# Antibody Fv designs against a TfoX/Sxy family protein from Pseudomonadota

Target sequence: MAVSEDYVDYVRELLAWVTGLGSKRMFGGVGMSSEGVSFAVLIDDTLYLKADDRNRPMFEAGGAEIFSYQRQGKTQTMSYWSVPGDVLEDPDLLRQWAETALDAAFRAKR

Starting heavy chain (HC) and light chain (LC), each numbered sequentially: VH: QVQLVQSGAEVKKPGASVKVSCKASGYTFTDYGIVWVRQAPGQGLEWMGDLELDIDLIFYSENFKGRVTMTRDTSTSTVYMELSSLRSEDTAVYYCARFDGYQSKLDHWGQGTLVTVSS VL: DIQMTQSPSSLSASVGDRVTITCQASQDIDKHLSWYQQKPGKAPKLLIYYADNLADGVPSRFSGSGSGQDYTLTISSLQPEDFATYYCLQYRSLPATFGQGTKLEIK

Computed backbone of the complex, before any changes:
């Protein structure tokens, strides 16, 4: 699992409107935050957005897939959902998705 | 004064499990990752997995074939690593270390926990 | 997986010598490499991060360099306390991997 610097730069540009946008390295990818609150991850040149029970239906309807990986034949997941290419390429739709992810992230922080 | 303090040495029989604790202090616990690394006697360092605390992301080394479980208790600023189905080759010193993702460094290490697996 | 090959595996040197230890990655790791010092019975200690940044409290005789697949740790003038084992770590992609280590001994 890796992520390219070109992809990180690309996503940072797409999300530049996010208040206090920050990023930090982690093993396997890059985490992105708004004012220190994590709402997205970049893994294998794919943007994943934080979800909870409120925004997950919109992500599912839009064709997002939950992040998962195999561990000894067992699937492990976390509550971050992929942004499909058609959403990523539509600035208004991406902003809508990212705003719901920010809402989910700040709800979890409370 | 960042500190990572690990639980004491353990002696175990093959087939048992061990759970090593790593208590953090001197910093905001959830702002940093924790990495587990082990070192068999006379051998090099081996990455076991890591826990990114702010996003609940855990990665495990496949070399342990699912025998490693990492958990945390935010109320006590403590991370745990449990290794199951112990074998004699699991005899090692187990370290926790803090990962600073902003500067990409393992800047503070626990003192290590010797786990001895013997009949 | 990215393999890390350290050279040499062991090295004898005298106080005051300039020492160079290398790590070669099996693929480009884009400076996502750190160097650690370990003395017997002690935890590893961070020396260099992101290939060439000196960690806090580490003497300036230590330096790192490199890019792509090839990385170097240099000790410009060995001191008695520098006799230890040195490891590189790549964290560009999972699994994270250490080099096998370089044992630096007094001559």

All structures and binding effects here are computed, and however reasonable they look, none has been measured.

## HC F to L at position 99

The design with F to L at HC position 99, in CDR-H3, ranks lower than the starting Fv. The phenylalanine rests against target M26 and F27, while leucine reaches only F27. Hydrogen bonds elsewhere both form and break, so the lost M26 contact may not be the cause. The starting Fv is kept.

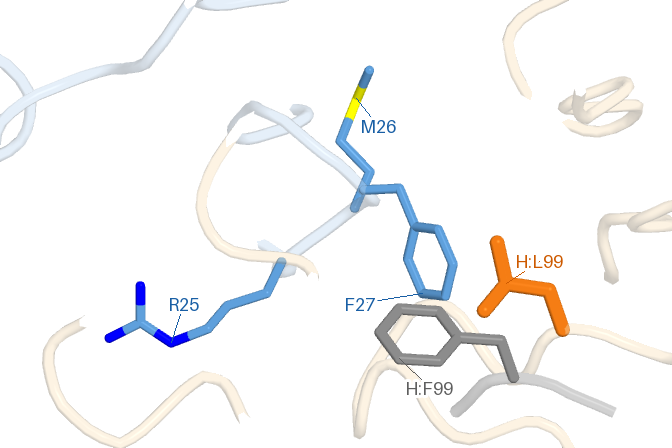
HC F to L at position 99 beside target R25, M26 and F27, with the old side chain gray, the new one orange and target residues blue. Dashes in these pictures mark polar contacts in a single prediction; the discussion ignores those that don't recur across predictions.

## HC D to E at position 54 and Y to L at position 102

Combining D to E at HC position 54 (CDR-H2) with Y to L at HC position 102 (CDR-H3) makes binding less likely, by the model. The longer acid keeps the salt bridge to target K24 and the hydrogen bond to target S38, and leucine lies against K24 as tyrosine did. These contacts do not explain the drop, and neither replacement is kept.

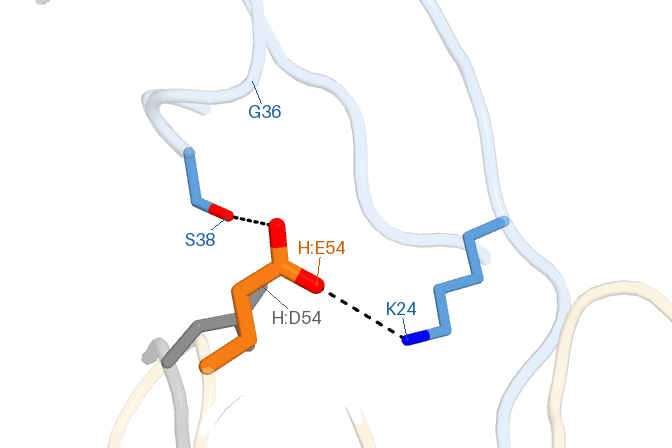
HC D to E at position 54, with target K24, G36 and S38.

## LC R to Y at position 92

R to Y at LC position 92, in CDR-L3, is predicted to stabilize the complex. Arginine hydrogen-bonds to the backbone of target V3 but holds its positive charge near target R25. Tyrosine gives up that bond and settles against target A2 and V3. Relief of charge repulsion, with added nonpolar contact, probably accounts for the gain. This becomes the best design so far.

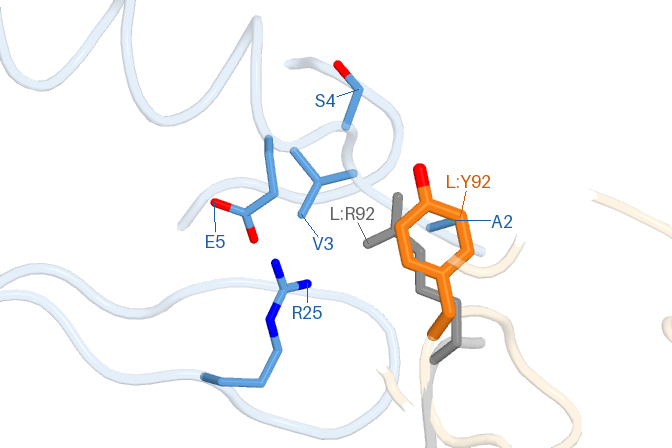
LC R to Y at position 92, with target A2, V3, S4, E5 and R25.

## HC S to E at position 104 and LC L to I at position 94

With S to E at HC position 104 (CDR-H3) and L to I at LC position 94 (CDR-L3), the design ranks higher than the best design so far. Serine only grazes target R25, whereas glutamate lies against it, bringing a complementary charge. Isoleucine preserves the backbone hydrogen bond to target M1 and the contact with target F27, though its side chain leaves M1. The acid is an appealing explanation, but the two effects cannot be separated. Both replacements carry forward.

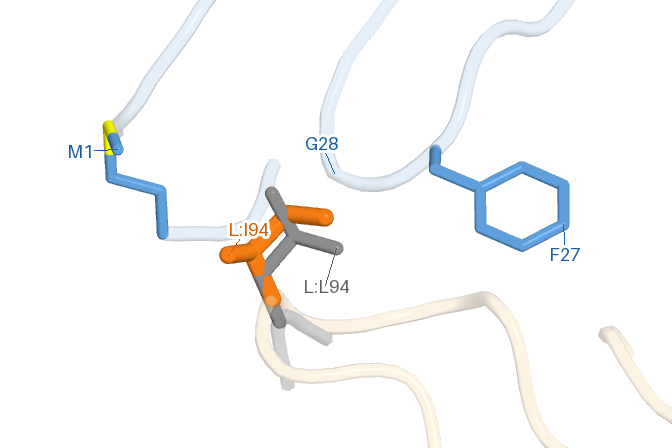
LC L to I at position 94, with target M1, F27 and G28.

## HC D to P at position 50

The model makes binding far less likely after D to P at HC position 50, in CDR-H2. Aspartate sits against target F27, while proline makes no lasting contact with the target, and HC I55 also loses target V41. Proline lacks a polar side chain and restricts the backbone, either of which could disturb the site around F27. The aspartate stays.

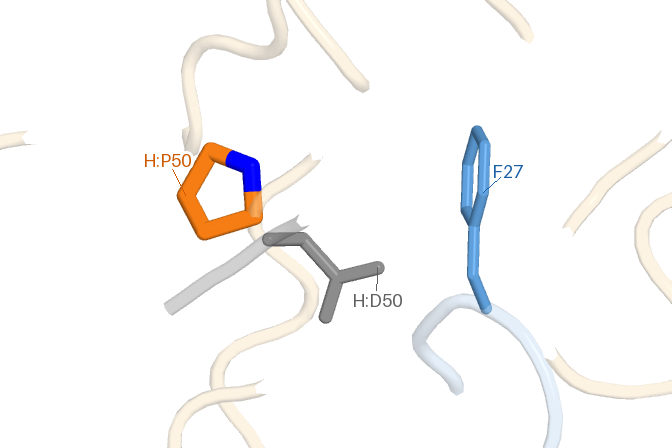
HC D to P at position 50, with target F27.

## HC L to V at position 106

L to V at HC position 106, in CDR-H3, leaves the ranking essentially unchanged. Leucine meets target F27, and the shorter valine only brushes it. That contact seems to contribute little on its own. The replacement is not adopted.

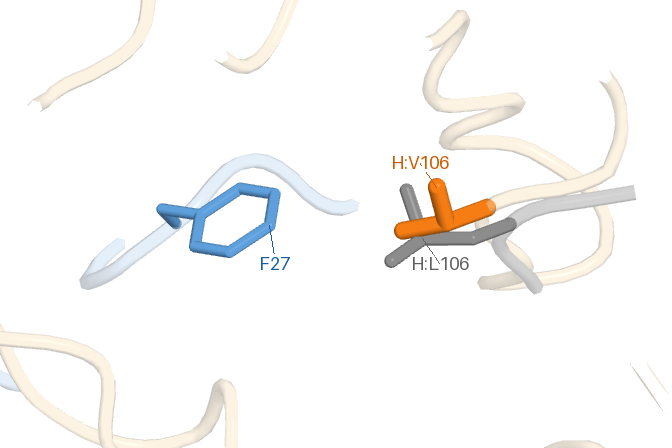
HC L to V at position 106, with target F27.

## HC D to N at position 50

The design with D to N at HC position 50 ranks about level with the best design so far. Asparagine keeps the contact with target F27, although contacts elsewhere with target R25, M26 and V41 drop away. Since the amide resembles aspartate in size and polarity, the negative charge appears dispensable here. With no gain, D50 remains.

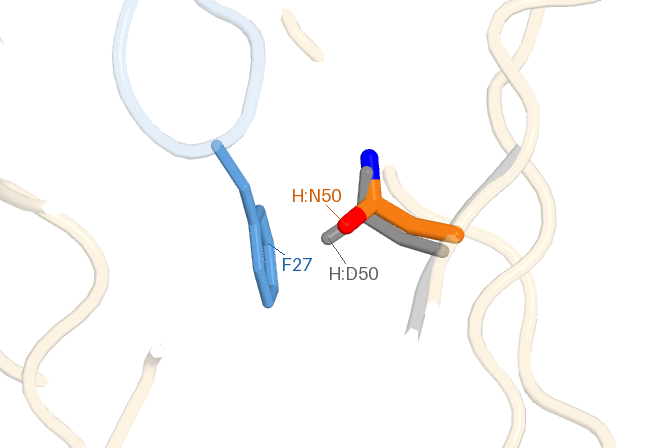
HC D to N at position 50, with target F27.

## HC Y to S at position 32

Y to S at HC position 32, in CDR-H1, has little predicted effect on stability. Tyrosine just skims target K24, and serine makes no persistent contact, suggesting a peripheral position. New HC contacts with target R71 and Q72 bring no net benefit. The tyrosine is retained.

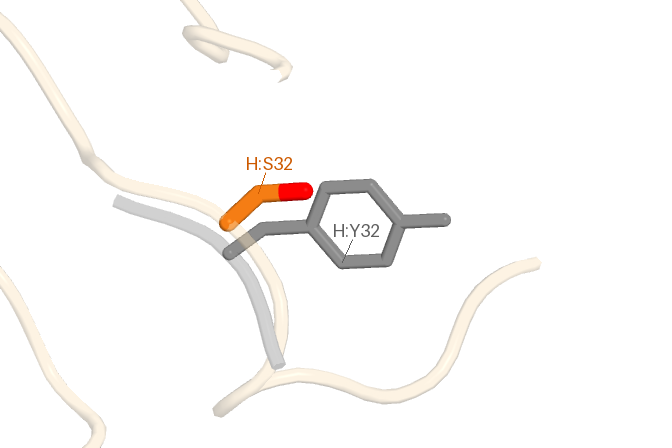
HC Y to S at position 32, with no target residue near enough to draw.

## LC D to N at position 30 and Y to F at position 50

Binding is about as likely, by the model, with D to N at LC position 30 (CDR-L1) and Y to F at LC position 50 (CDR-L2). Asparagine removes a negative charge near target E5 and comes into contact with it. Neither aromatic residue at position 50 engages the target consistently. Easing this repulsion yields no visible gain within the pair, and neither replacement is taken up.

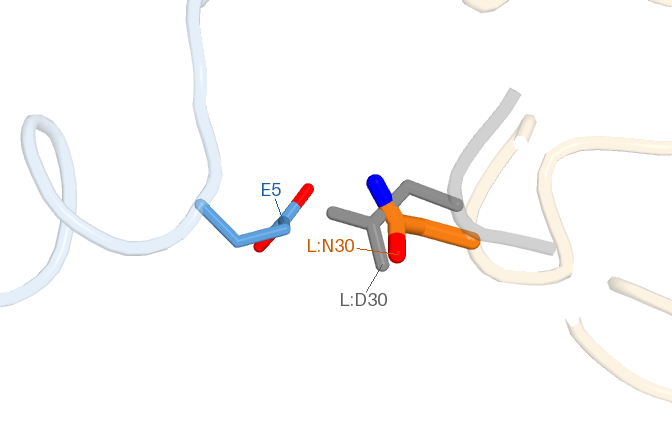
LC D to N at position 30, with target E5.

## HC E to D at position 52

Shortening E to D at HC position 52, in CDR-H2, is predicted to stabilize the complex. In the best design so far, glutamate touches target M26 but has lost its original salt bridge to target K24. Aspartate makes both interactions. Nearby, HC D50 gains a hydrogen bond to the backbone of target F27, and HC I55 trades side-chain contact with target Y80 for K24 and G31. The shorter acid probably fits this stretch more closely, and it carries forward.

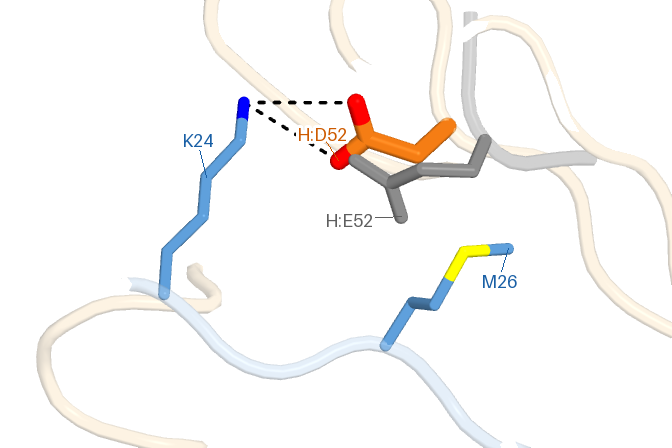
HC E to D at position 52, with target K24 and M26.

## HC F to Q at position 59

The ranking hardly moves with F to Q at HC position 59, in CDR-H2. Phenylalanine covers a largely nonpolar patch of target M1, M26, G28, I43, F67 and Y69. Glutamine instead hydrogen-bonds to the backbone of target F27, while HC D50 loses its own bond there. A new backbone bond between LC Y91 and target G28 may help offset the lost packing. F59 stays in place.

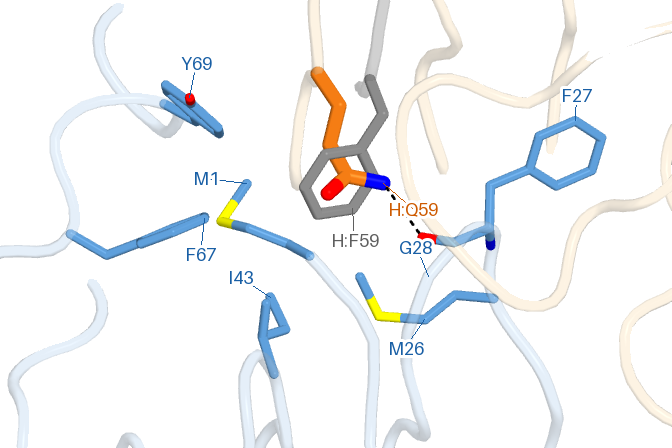
HC F to Q at position 59, with target M1, M26, F27, G28, I43, F67 and Y69.

## HC I to P at position 55 and LC Y to K at position 92

Together, I to P at HC position 55 (CDR-H2) and Y to K at LC position 92 rank below the best design so far. Proline keeps target M26 and exchanges K24 and G31 for S38, V41 and Y80, but loses the backbone hydrogen bond to Y80. HC D52 also loses its salt bridge to target K24. Lysine leaves target A2, bonds to the V3 backbone and pairs with E5, yet restores positive charge near R25. Either replacement could be responsible, and both are dropped.

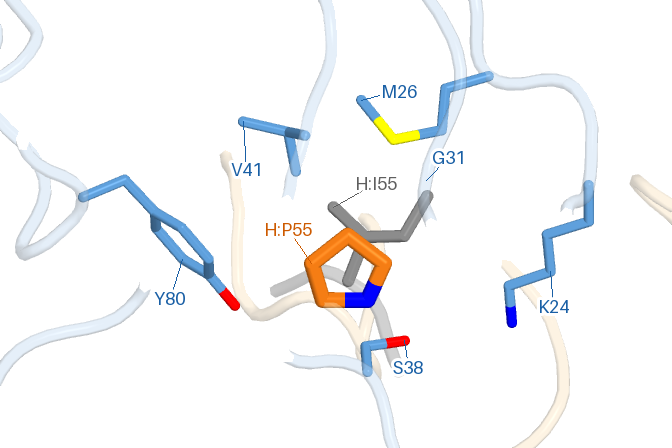
HC I to P at position 55, with target K24, M26, G31, S38, V41 and Y80.

## HC D to L at position 50

A large destabilization is predicted for D to L at HC position 50. Leucine still touches target F27 but cannot hydrogen-bond to its backbone, and the salt bridge between HC E104 and target R25 disappears. With asparagine tolerated and both proline and leucine costly, this position seems to need a compact polar side chain. The best design so far is unchanged.

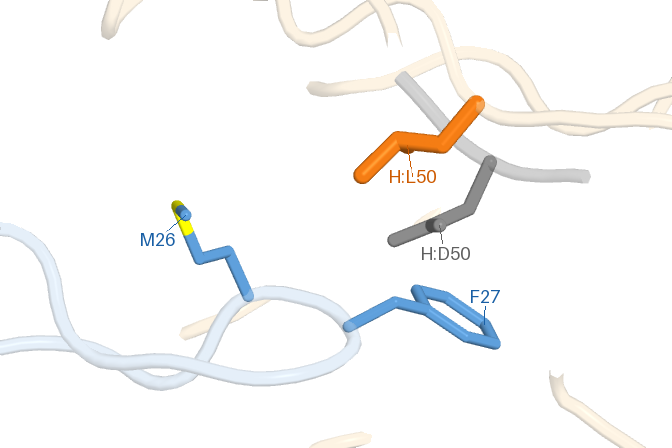
HC D to L at position 50, with target M26 and F27.

## HC Y to F at position 102 and LC I to A at position 94

Pairing Y to F at HC position 102 with I to A at LC position 94 lowers the ranking. Phenylalanine holds on to target K24 but loses S23. Alanine keeps the backbone bond to target M1 while surrendering side-chain contact with M1, F27 and G28. HC W47 and D50 also lose interactions with target F27. Looser enclosure of that ring is a plausible cause, though neither replacement is tested alone. Neither is kept.

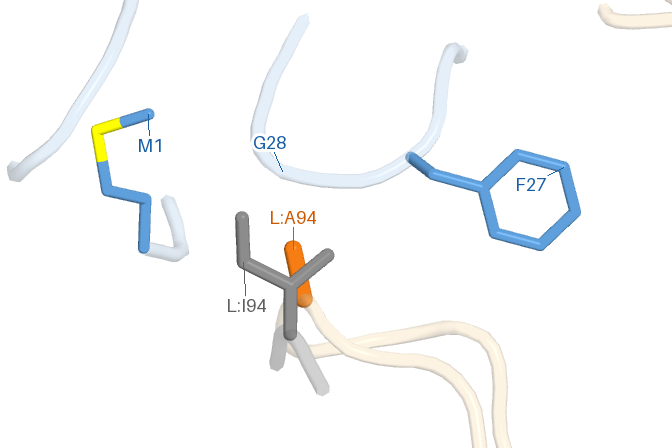
LC I to A at position 94, with target M1, F27 and G28.

## HC F to M at position 99

F to M at HC position 99 is roughly neutral for predicted stability. Phenylalanine now touches target R25, M26 and F27, and methionine only F27. Leucine also lost M26 and ranked lower, so that contact alone cannot explain the difference. Methionine's flexibility may help, although the two were tried in different backgrounds. F99 is retained.

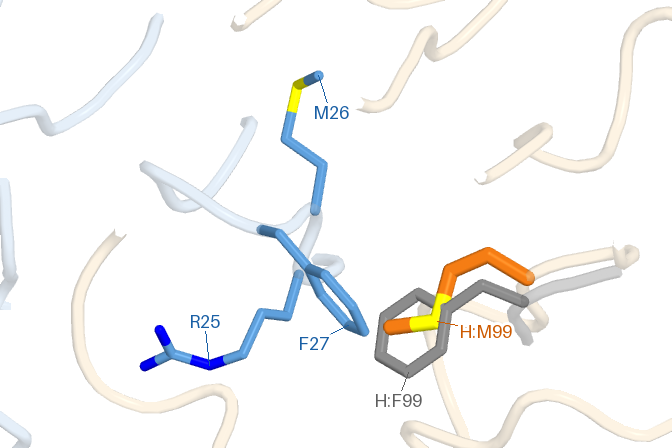
HC F to M at position 99, with target R25, M26 and F27.

## The final design and what this target wants

The best design overall carries E to D at HC position 52, S to E at HC position 104, R to Y at LC position 92 and L to I at LC position 94. It ranks far higher than the start, and its interface is predicted with confidence.

Final sequences: VH: QVQLVQSGAEVKKPGASVKVSCKASGYTFTDYGIVWVRQAPGQGLEWMGDLDLDIDLIFYSENFKGRVTMTRDTSTSTVYMELSSLRSEDTAVYYCARFDGYQEKLDHWGQGTLVTVSS VL: DIQMTQSPSSLSASVGDRVTITCQASQDIDKHLSWYQQKPGKAPKLLIYYADNLADGVPSRFSGSGSGQDYTLTISSLQPEDFATYYCLQYYSIPATFGQGTKLEIK

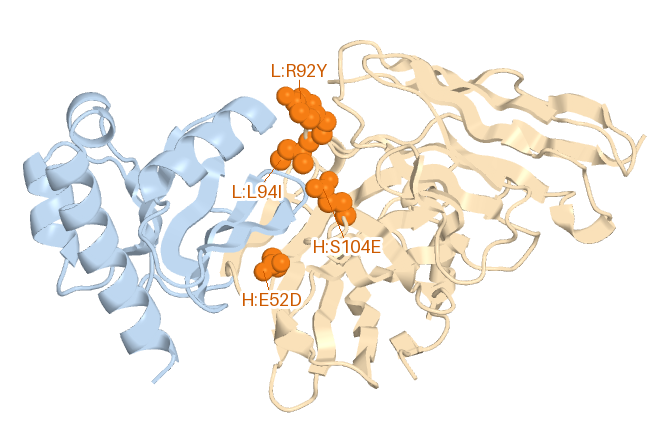
The whole final complex, with the target pale blue, the binder pale orange and the side chains that differ from the start as orange spheres.

The predictions favor a largely nonpolar enclosure for target F27, built from HC V35, W47, F99 and L106 and LC L89, Y91, I94 and A96. Beside it, HC position 50 wants a small polar residue, D or N. HC I55, L57 and F59 cover target M26, though position 59 also accepts glutamine. HC position 99 does well with F or M.

Acids suit the target's basic residues. HC D52 and D54 pair with K24, with the shorter acid preferred at 52. HC E104 pairs with R25, although its benefit is seen only together with LC I94. Near the target's N-terminus, neutral tyrosine is favored at LC position 92.

The clearest things to avoid are proline or leucine at HC position 50, followed by leucine at HC position 99 and positive charge at LC position 92. Proline at HC position 55 and alanine at LC position 94 are suspect, but appear only in combined replacements.